# Recognition of the bacterial endoribonuclease YbeY by a minibinder

The site on YbeY posed a problem of mixed chemistry. Nonpolar side chains on its strands and loops lay among acidic groups, so a binder had to cover greasy surface without stranding the charges beside it. The starting point was a 93-residue minibinder.

Target sequence: MVVLENSGGYPCSERIIVRAADTILRILKIPPGWILELHLLDARKMYWLNRRFRGKNRATTVLSFEGKEFPVGSARLLGEVFLCPKEILRANPPSYVVARGESSYLMYYLIHGILHLKGFTHQGSLRNRFSMERAERRVFTKLFSFHESKTILRN

Starting binder: MFLLPGYSPAQKKFAAGMYKLISDFIREAKKLGIDKDETREVVKKKIKKARKLLRKAQKKGLKELDPDAAQRLMTAFLKEARRFLKRALKKLR

Structure prediction before any mutation:
Amino acid sequence: MVVLENSGGYPCSERIIVRAADTILRILKIPPGWILELHLLDARKMYWLNRRFRGKNRATTVLSFEGKEFPVGSARLLGEVFLCPKEILRANPPSYVVARGESSYLMYYLIHGILHLKGFTHQGSLRNRFSMERAERRVFTKLFSFHESKTILRN
Amino acid sequence: MFLLPGYSPAQKKFAAGMYKLISDFIREAKKLGIDKDETREVVKKKIKKARKLLRKAQKKGLKELDPDAAQRLMTAFLKEARRFLKRALKKLR
């Protein structure tokens, strides 16, 4: 279950973002009952968060926080993903994302944030950066092959 | 922020308890064929209420939650979840 909070008041289709995140979780075979908290932040809130928890004095595109600090077997918390749309639009994602246009950038960083939670949970990062990049491309391609994803892309 | 540094063991235990109740509710709603968007709105409200309680405790520098407030929130969630499931099932016929 994906829950979105748009605390920055970013003008977007929250329903489209939630449906995309739900689809990503299905592609990754996350069981029902698992909870993902998704947050859209303005640059000020992202700067504060990145400074406080990463020691960096700048906003960033995405921050992910794992749920495994709650070792309750039935809690089923995947984690929290914080996105900054302003920073995302200024970013340099992979060429296959750029080729689809700026409207796809949010979906790429959403996938990136979710895969960090899953990879850390399963230690997939032991395989290295290439395994993550391959997974990102695979999930991105699958997301945009669905009818709902084509509607998102038409901007 | 909500899962992470600055929360006491008691605050983390409360949060874990709330996520357990919410996870059980999500699974039950899905099993009964209840609309996912309606289920999501209930979950979102309860996560917000739990977060507000934790933030108040952190702001006051409290290592413990008020145990009565925590218990009332968990009990209220269970009652509201049961009512929601009953109402949603009647609509599905």
């Amino acid at each position: 279950m994906v829950v979105l909070e748009n605390s920055g008041g970013y003008p977007c289709s929250e329903r489209i973002i939630v449906r995309a995140a739900d689809t990503i979780l299905r592609i990754l075979k996350i069981p029902p009952g698992w909870i993902l908290e998704l947050h859209l932040l303005d640059a000020r809130k992202m700067y504060w968060l990145n400074r406080r928890f990463r020691g960096k004095n700048r906003a960033t595109t995405v921050l992910s926080f794992e749920g495994k600090e709650f070792p309750v077997g039935s809690a089923r918390l995947l984690g929290e993903v914080f996105l900054c749309p302003k920073e995302i639009l200024r970013a340099n994602p992979p060429s296959y994302v750029v080729a689809r246009g700026e409207s796809s950038y949010l979906m790429y960083y959403l996938i990136h944030g979710i895969l960090h939670l899953k990879g850390f949970t399963h230690q997939g990062s032991l395989r290295n950066r290439f395994s993550m990049e391959r997974a990102e491309r695979r999930v991105f391609t699958k997301l945009f092959s669905f009818h709902e994803s084509k509607t998102i892309l038409r901007n | 922020m909500f899962l992470l540094p600055g929360y006491s063991p008691a605050q983390k235990k409360f949060a874990a308890g709330m996520y357990k109740l919410i996870s059980d509710f999500i699974r039950e709603a899905k099993k009964l064929g209840i609309d996912k968007d309606e289920t999501r709105e209930v979950v979102k409200k309860k996560i917000k209420k739990a977060r507000k309680l934790l933030r108040k405790a952190q702001k006051k520098g409290l290592k413990e939650l008020d145990p009565d407030a925590a218990q009332r929130l968990m009990t209220a969630f269970l009652k509201e979840a049961r009512r929601f499931l009953k109402r949603a099932l009647k609509k599905l016929r």

Every structure and binding verdict here came from prediction, and none from measurement.

At the outset, the binder's N-terminal loop lay against target Phe53, Phe65 and Glu80. Its first helix ran from target Phe70 past Ile35 to Pro32, and its second faced the target's N-terminal strand and nearby acids. Each round made two swaps in the binder and was compared with the current lead, initially the starting design.

1. With L4Q and K44A, predicted binding was weaker. In the loop, Leu4 had rested on target Phe65, whereas glutamine lay against Phe53. On the second helix, alanine touched target Val3 but could not make the hydrogen bond from Lys44 to the target's Leu4 backbone. Either change could have been responsible.

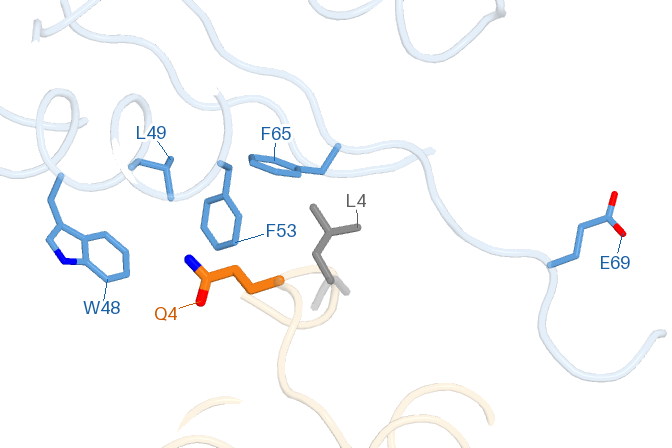
L4Q near target Phe53 and Phe65, with the old side chain gray, the new one orange and target residues blue. Dashes in these pictures mark polar contacts in a single prediction; the description keeps to bonds found in a majority of the models.

2. The pair A15Q and I47Q underperformed badly in silico, yielding no reliable complex. Ala15 on the first helix had met target Phe70, and Ile47 on the second had leaned on Glu37. Polar amides may have fitted poorly into these close nonpolar contacts.

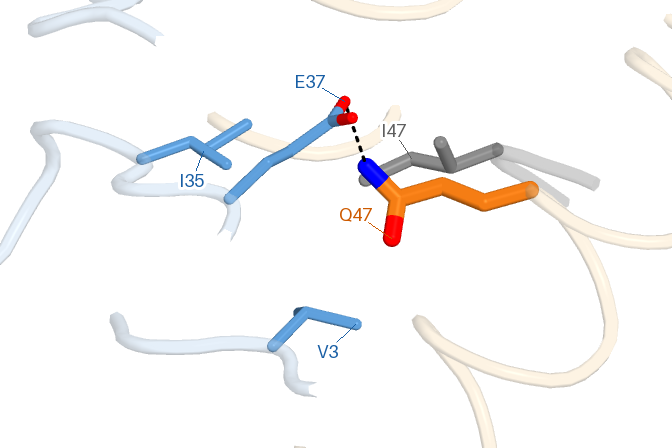
I47Q with target Val3, Ile35 and Glu37.

3. L4R and V43G made predicted binding much weaker, and the binder's placement became uncertain. Arginine put a charge where leucine had covered target Phe65. Val43 had only grazed target Val3, but glycine could have loosened the second helix itself.

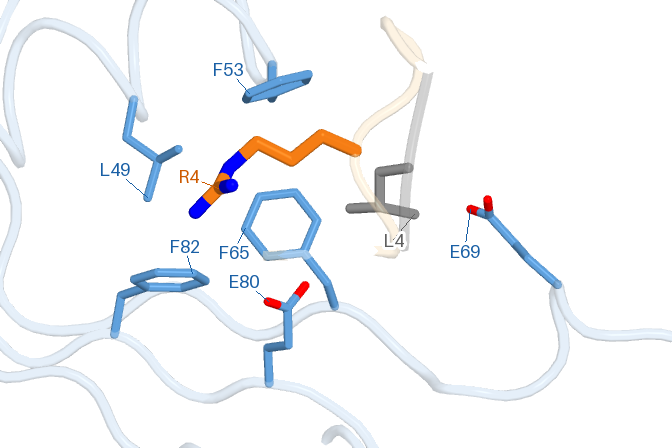
L4R with target Phe53, Phe65, Glu69 and Glu80.

4. The design carrying L3I and K20E fell far behind in silico, with no dependable binding geometry. Leu3 had lain against target Glu80, and Lys20 of the first helix against Ser74. These modest contacts did not explain so large a loss.

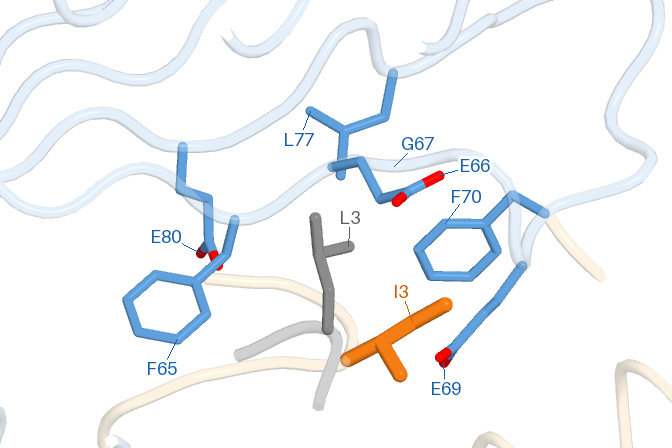
L3I with target Phe65, Phe70 and Glu80.

5. After I26L and K44Q, predicted binding was far weaker. On the first helix, Leu26 kept isoleucine's contacts with target Met1 and Ile35 but missed Gly33. Gln44 touched target Val3 and, like Ala44, lacked the bond to the target backbone. Binder Ser23 also lost its hydrogen bond to Gly33, while Lys36 and Thr39 left target Met1, suggesting that both helices sat less snugly.

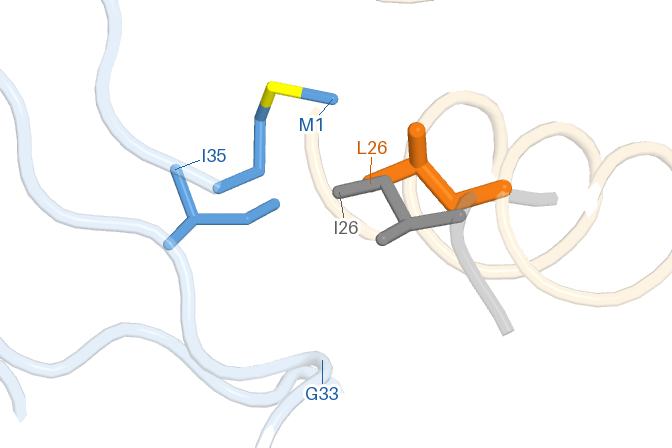
I26L with target Met1, Gly33 and Ile35.

6. S23E with R40H underperformed by a wide margin in silico, and no trustworthy complex emerged. Ser23 had donated a hydrogen bond to the target's Gly33 backbone, which a carboxylate cannot do. Arg40, on the second helix, had packed against target Met1 and Val18, bonded to the Val2 backbone and paired with Asp22. Histidine probably lacked the reach and charge to replace it.

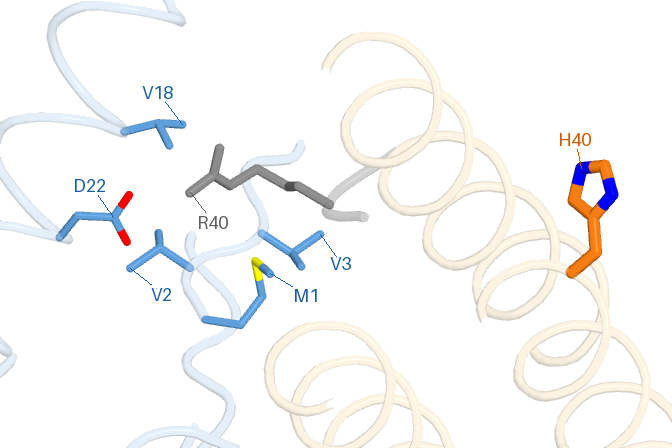
R40H, overlaid on the earlier pose, with target Met1, Val2, Val18 and Asp22.

7. Swapping in L4W and R51M left predicted binding much weaker and the docking unresolved. Methionine removed the charge with which Arg51, on the second helix, had bridged target Glu5 and Glu37. Tryptophan may also have been awkwardly large beside Phe65.

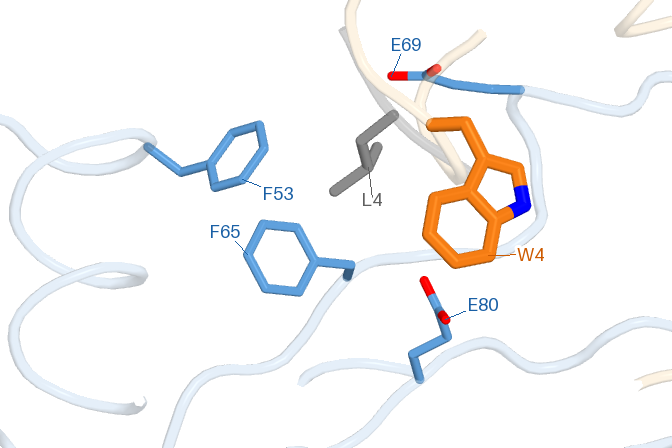
L4W, overlaid on the earlier pose, with target Phe53, Phe65 and Glu69.

8. L3F and R40Q together underperformed heavily in silico. Phe3 traded target Glu80 for Leu49 and Phe53, a chemically reasonable match. Gln40 retained target Met1 and the Val2 backbone bond but lost Val18 and the Asp22 salt bridge, and binder Lys36 slipped off Met1. The shorter, neutral side chain at position 40 seemed the likelier cause.

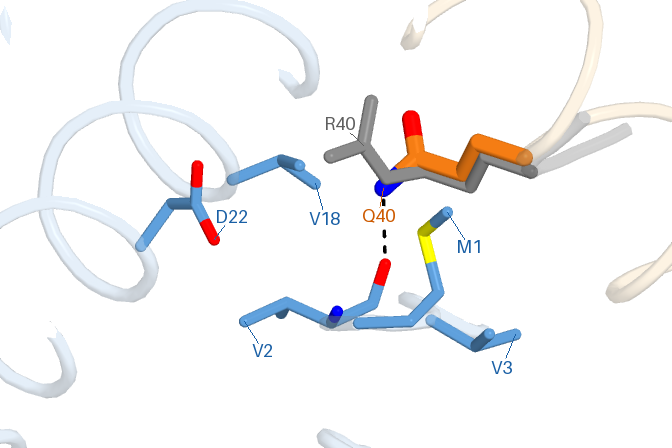
R40Q with target Met1, Val2, Val18 and Asp22.

9. For L4V plus I22K, predicted binding was again far weaker, without a convincing complex. Valine shortened the side chain that had reached target Phe65. On the first helix, lysine brought a charge to where Ile22 had met target Ile35, plausibly spoiling a hydrophobic pairing.

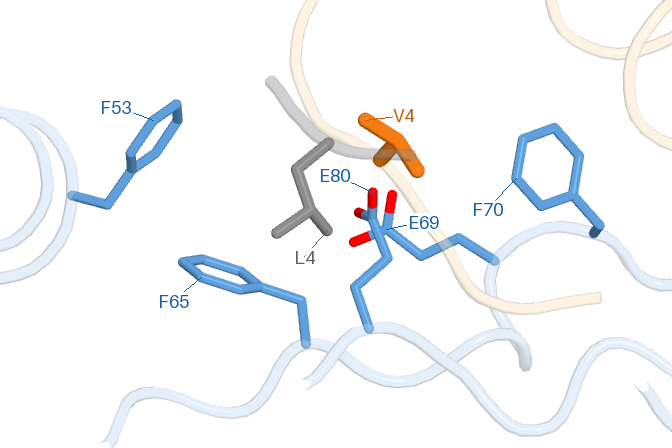
L4V, overlaid on the earlier pose, with target Phe53, Phe65 and Phe70.

10. M1I and L3W left predicted binding about the same, and neither was kept. Binder Ile1 settled against target Glu80, which methionine had only brushed, while Trp3 had less contact with it than leucine. The two changes may have offset each other.

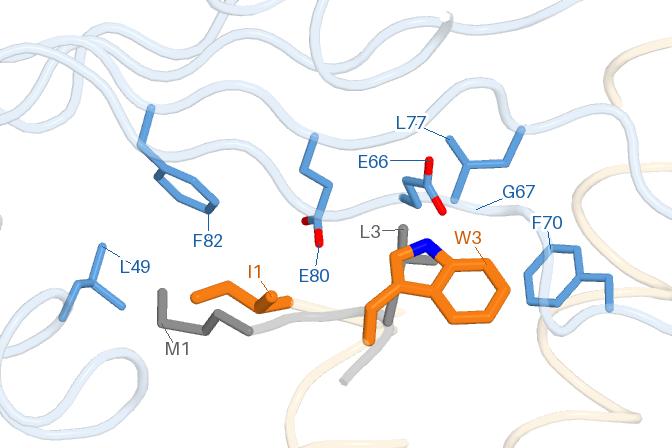
L3W and M1I with target Leu49, Glu80 and Phe82.

11. K20H with K36F roughly matched the current lead in silico and was not adopted. His20 only skimmed target Ser74. On the second helix, Phe36 kept contact with target Met1, giving up both the Asp22 salt bridge and an unfavorable approach to target Arg26. That particular bridge therefore appeared dispensable.

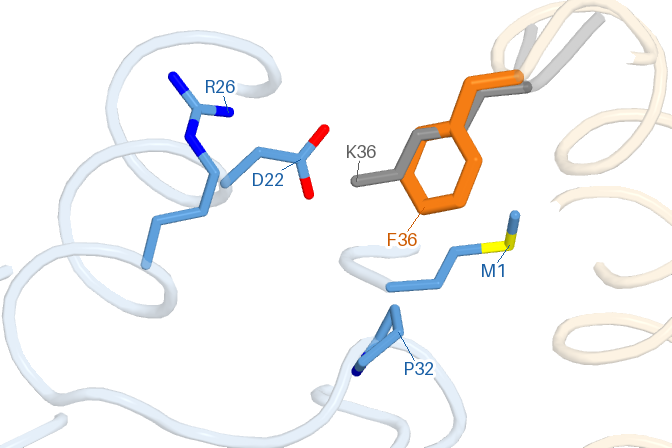
K36F with target Met1, Asp22 and Arg26.

12. When F2L accompanied R40Q, predicted binding was much weaker. Phe2 had packed against target Glu80, whereas Leu2 made a backbone hydrogen bond to it and touched Phe82. Gln40 again lost target Val18 and Asp22. The same losses with a different partner swap strengthened the case that arginine mattered.

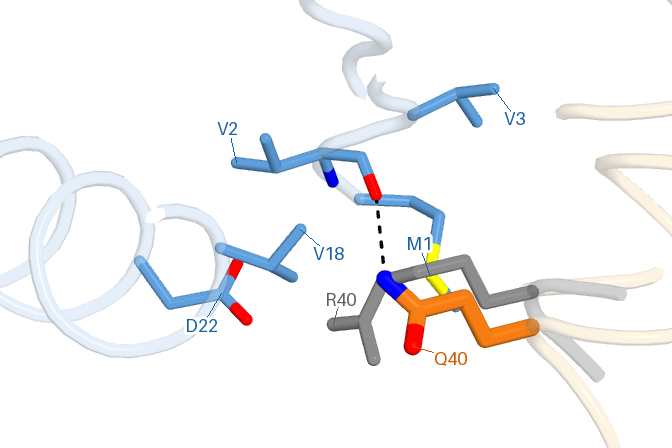
R40Q beside target Val3, Val18 and Asp22.

13. The F2R and R40Y variant underperformed severely in silico and could not be placed reliably. Arg2 offered a positive charge where phenylalanine had met target Glu80, but Tyr40 could not form a salt bridge with Asp22. A large side chain alone was apparently no substitute for arginine.

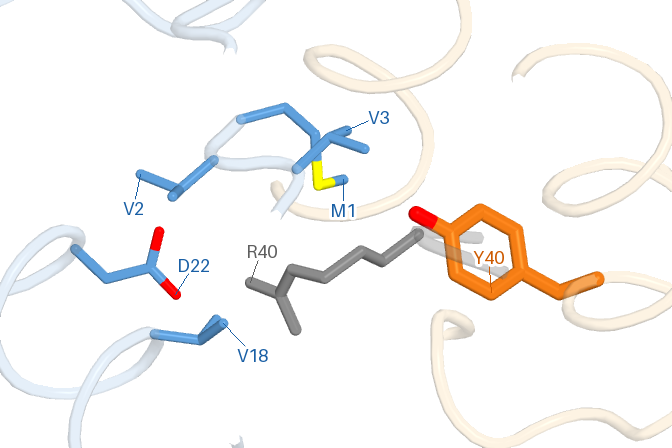
R40Y, overlaid on the earlier pose, with target Met1, Val18 and Asp22.

14. Predicted binding with K20S and S23M was weaker. Ser20 left target Ser74 and merely brushed Gly73 and Ala75. Met23 lay on target Gly33 and Ile35 but gave up serine's hydrogen bond. New salt bridges, from binder Asp37 to target Arg15 and from Lys44 to target Glu14, apparently did not compensate, and binder Lys30 lost touch with Pro32.

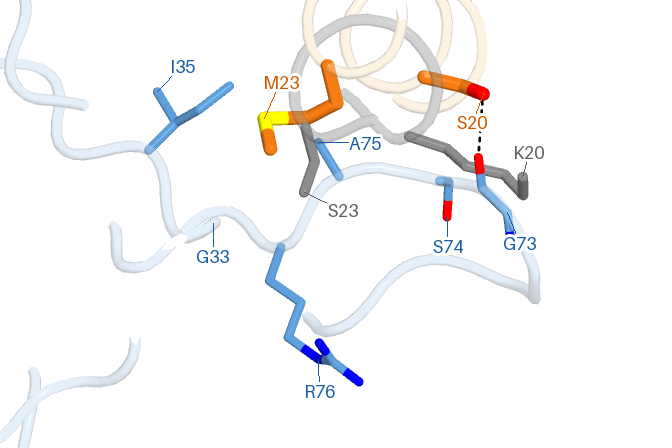
S23M and K20S with target Gly33, Ile35 and Ser74.

15. A16D and K44E underperformed greatly in silico, leaving the binding geometry in doubt. Aspartate placed a charge on the first helix where alanine had touched target Phe70. Glu44 reversed the charge of a residue that had bonded to the target's Leu4 backbone. Both additions may have been unwelcome on a surface rich in acids.

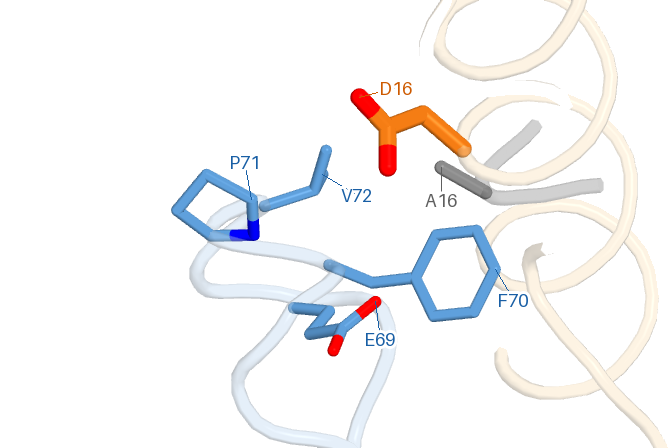
A16D, overlaid on the earlier pose, with target Glu69, Phe70 and Val72.

16. With L3P and K48R, predicted binding was stronger, and this design became the current lead. Where leucine had rested on target Glu80, the proline ring nestled among Leu49, Phe53, Phe65 and Phe82. On the second helix, Arg48 formed a salt bridge with target Glu5, which lysine had hardly reached. Binder Phe2 gained target Trp48, and both the Leu4 backbone and Arg51 bonded to Glu80, although Pro5 left Phe53 and Ala15 and Ala16 left Phe70. Better hydrophobic burial and better charge pairing could each have contributed.

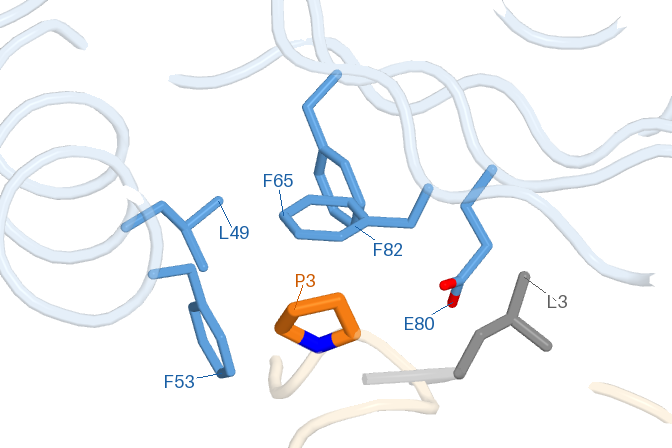
L3P, with the old binder overlaid on the new pose, among target Leu49, Phe53, Phe65 and Phe82.

17. Adding P3D and R40Q made predicted binding far weaker than that of the current lead, with no credible complex. Aspartate put a carboxylate where proline had occupied the target's aromatic cluster, close to Glu80, and glutamine again removed the charge facing Asp22. Either could have accounted for the loss.

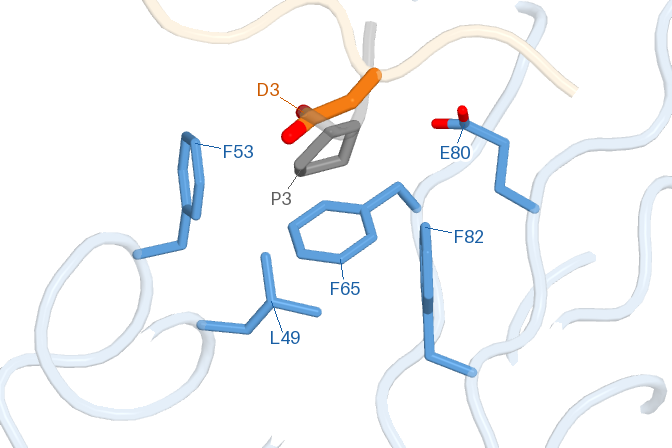
P3D, overlaid on the earlier pose, with target Phe53, Phe65, Glu80 and Phe82.

18. A16G with K36E outperformed the current lead in silico, and both swaps were kept. Ala16 had by then been resting on target Val72, whereas glycine only grazed Phe70, Val72 and Ala75. Glu36 replaced a salt bridge to target Asp22 with a like-charge approach. Binder Phe2 gained target Phe53, but the contacts at the swapped positions did not explain the improvement.

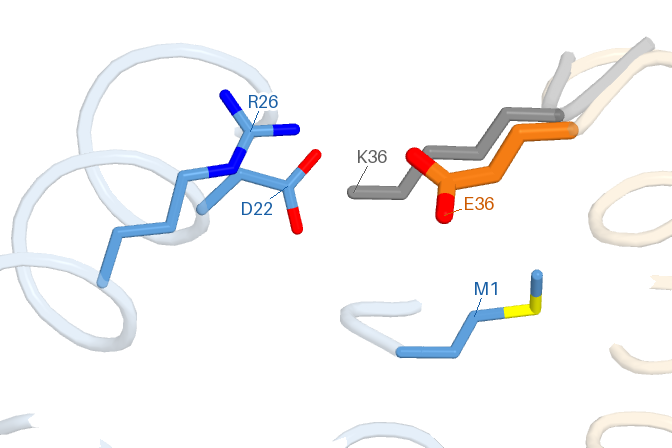
K36E with target Met1, Asp22 and Arg26.

The best design overall carried L3P, A16G, K36E and K48R. It far outperformed the starting binder in silico, and its interface was predicted with confidence.

Final binder: MFPLPGYSPAQKKFAGGMYKLISDFIREAKKLGIDEDETREVVKKKIRKARKLLRKAQKKGLKELDPDAAQRLMTAFLKEARRFLKRALKKLR

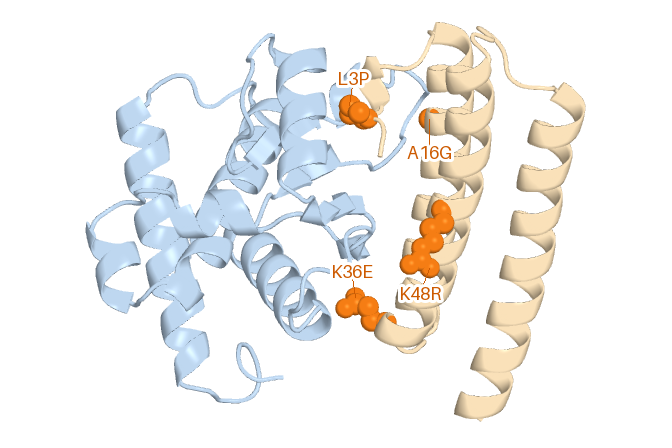
The final complex, with the target pale blue, the binder pale orange and side chains that differ from the start as orange spheres.

Because swaps always came in pairs, preferences at single positions remained inferences. In the binder's loop, the predictions favored proline at position 3, seated among target Leu49, Phe53, Phe65 and Phe82 and flanked by Phe2 and Leu4. On the first helix they favored small residues at 15 and 16 near target Phe70, isoleucines at 22 and 26 over Ile35, and serine at 23 to bond to the Gly33 backbone. Binder Tyr19, bonded to target Glu37, and Lys12, paired with Glu69, persisted but were never varied.

On the second helix, the predictions favored long basic side chains: Arg40 for target Asp22, Lys44 for the Leu4 backbone, Arg48 for Glu5, and Arg51 for Glu37 and Glu80. Position 36 did not need a positive charge. They argued against replacing Arg40, giving up hydrogen bonds to the target's backbone, and putting charges on its hydrophobic patches.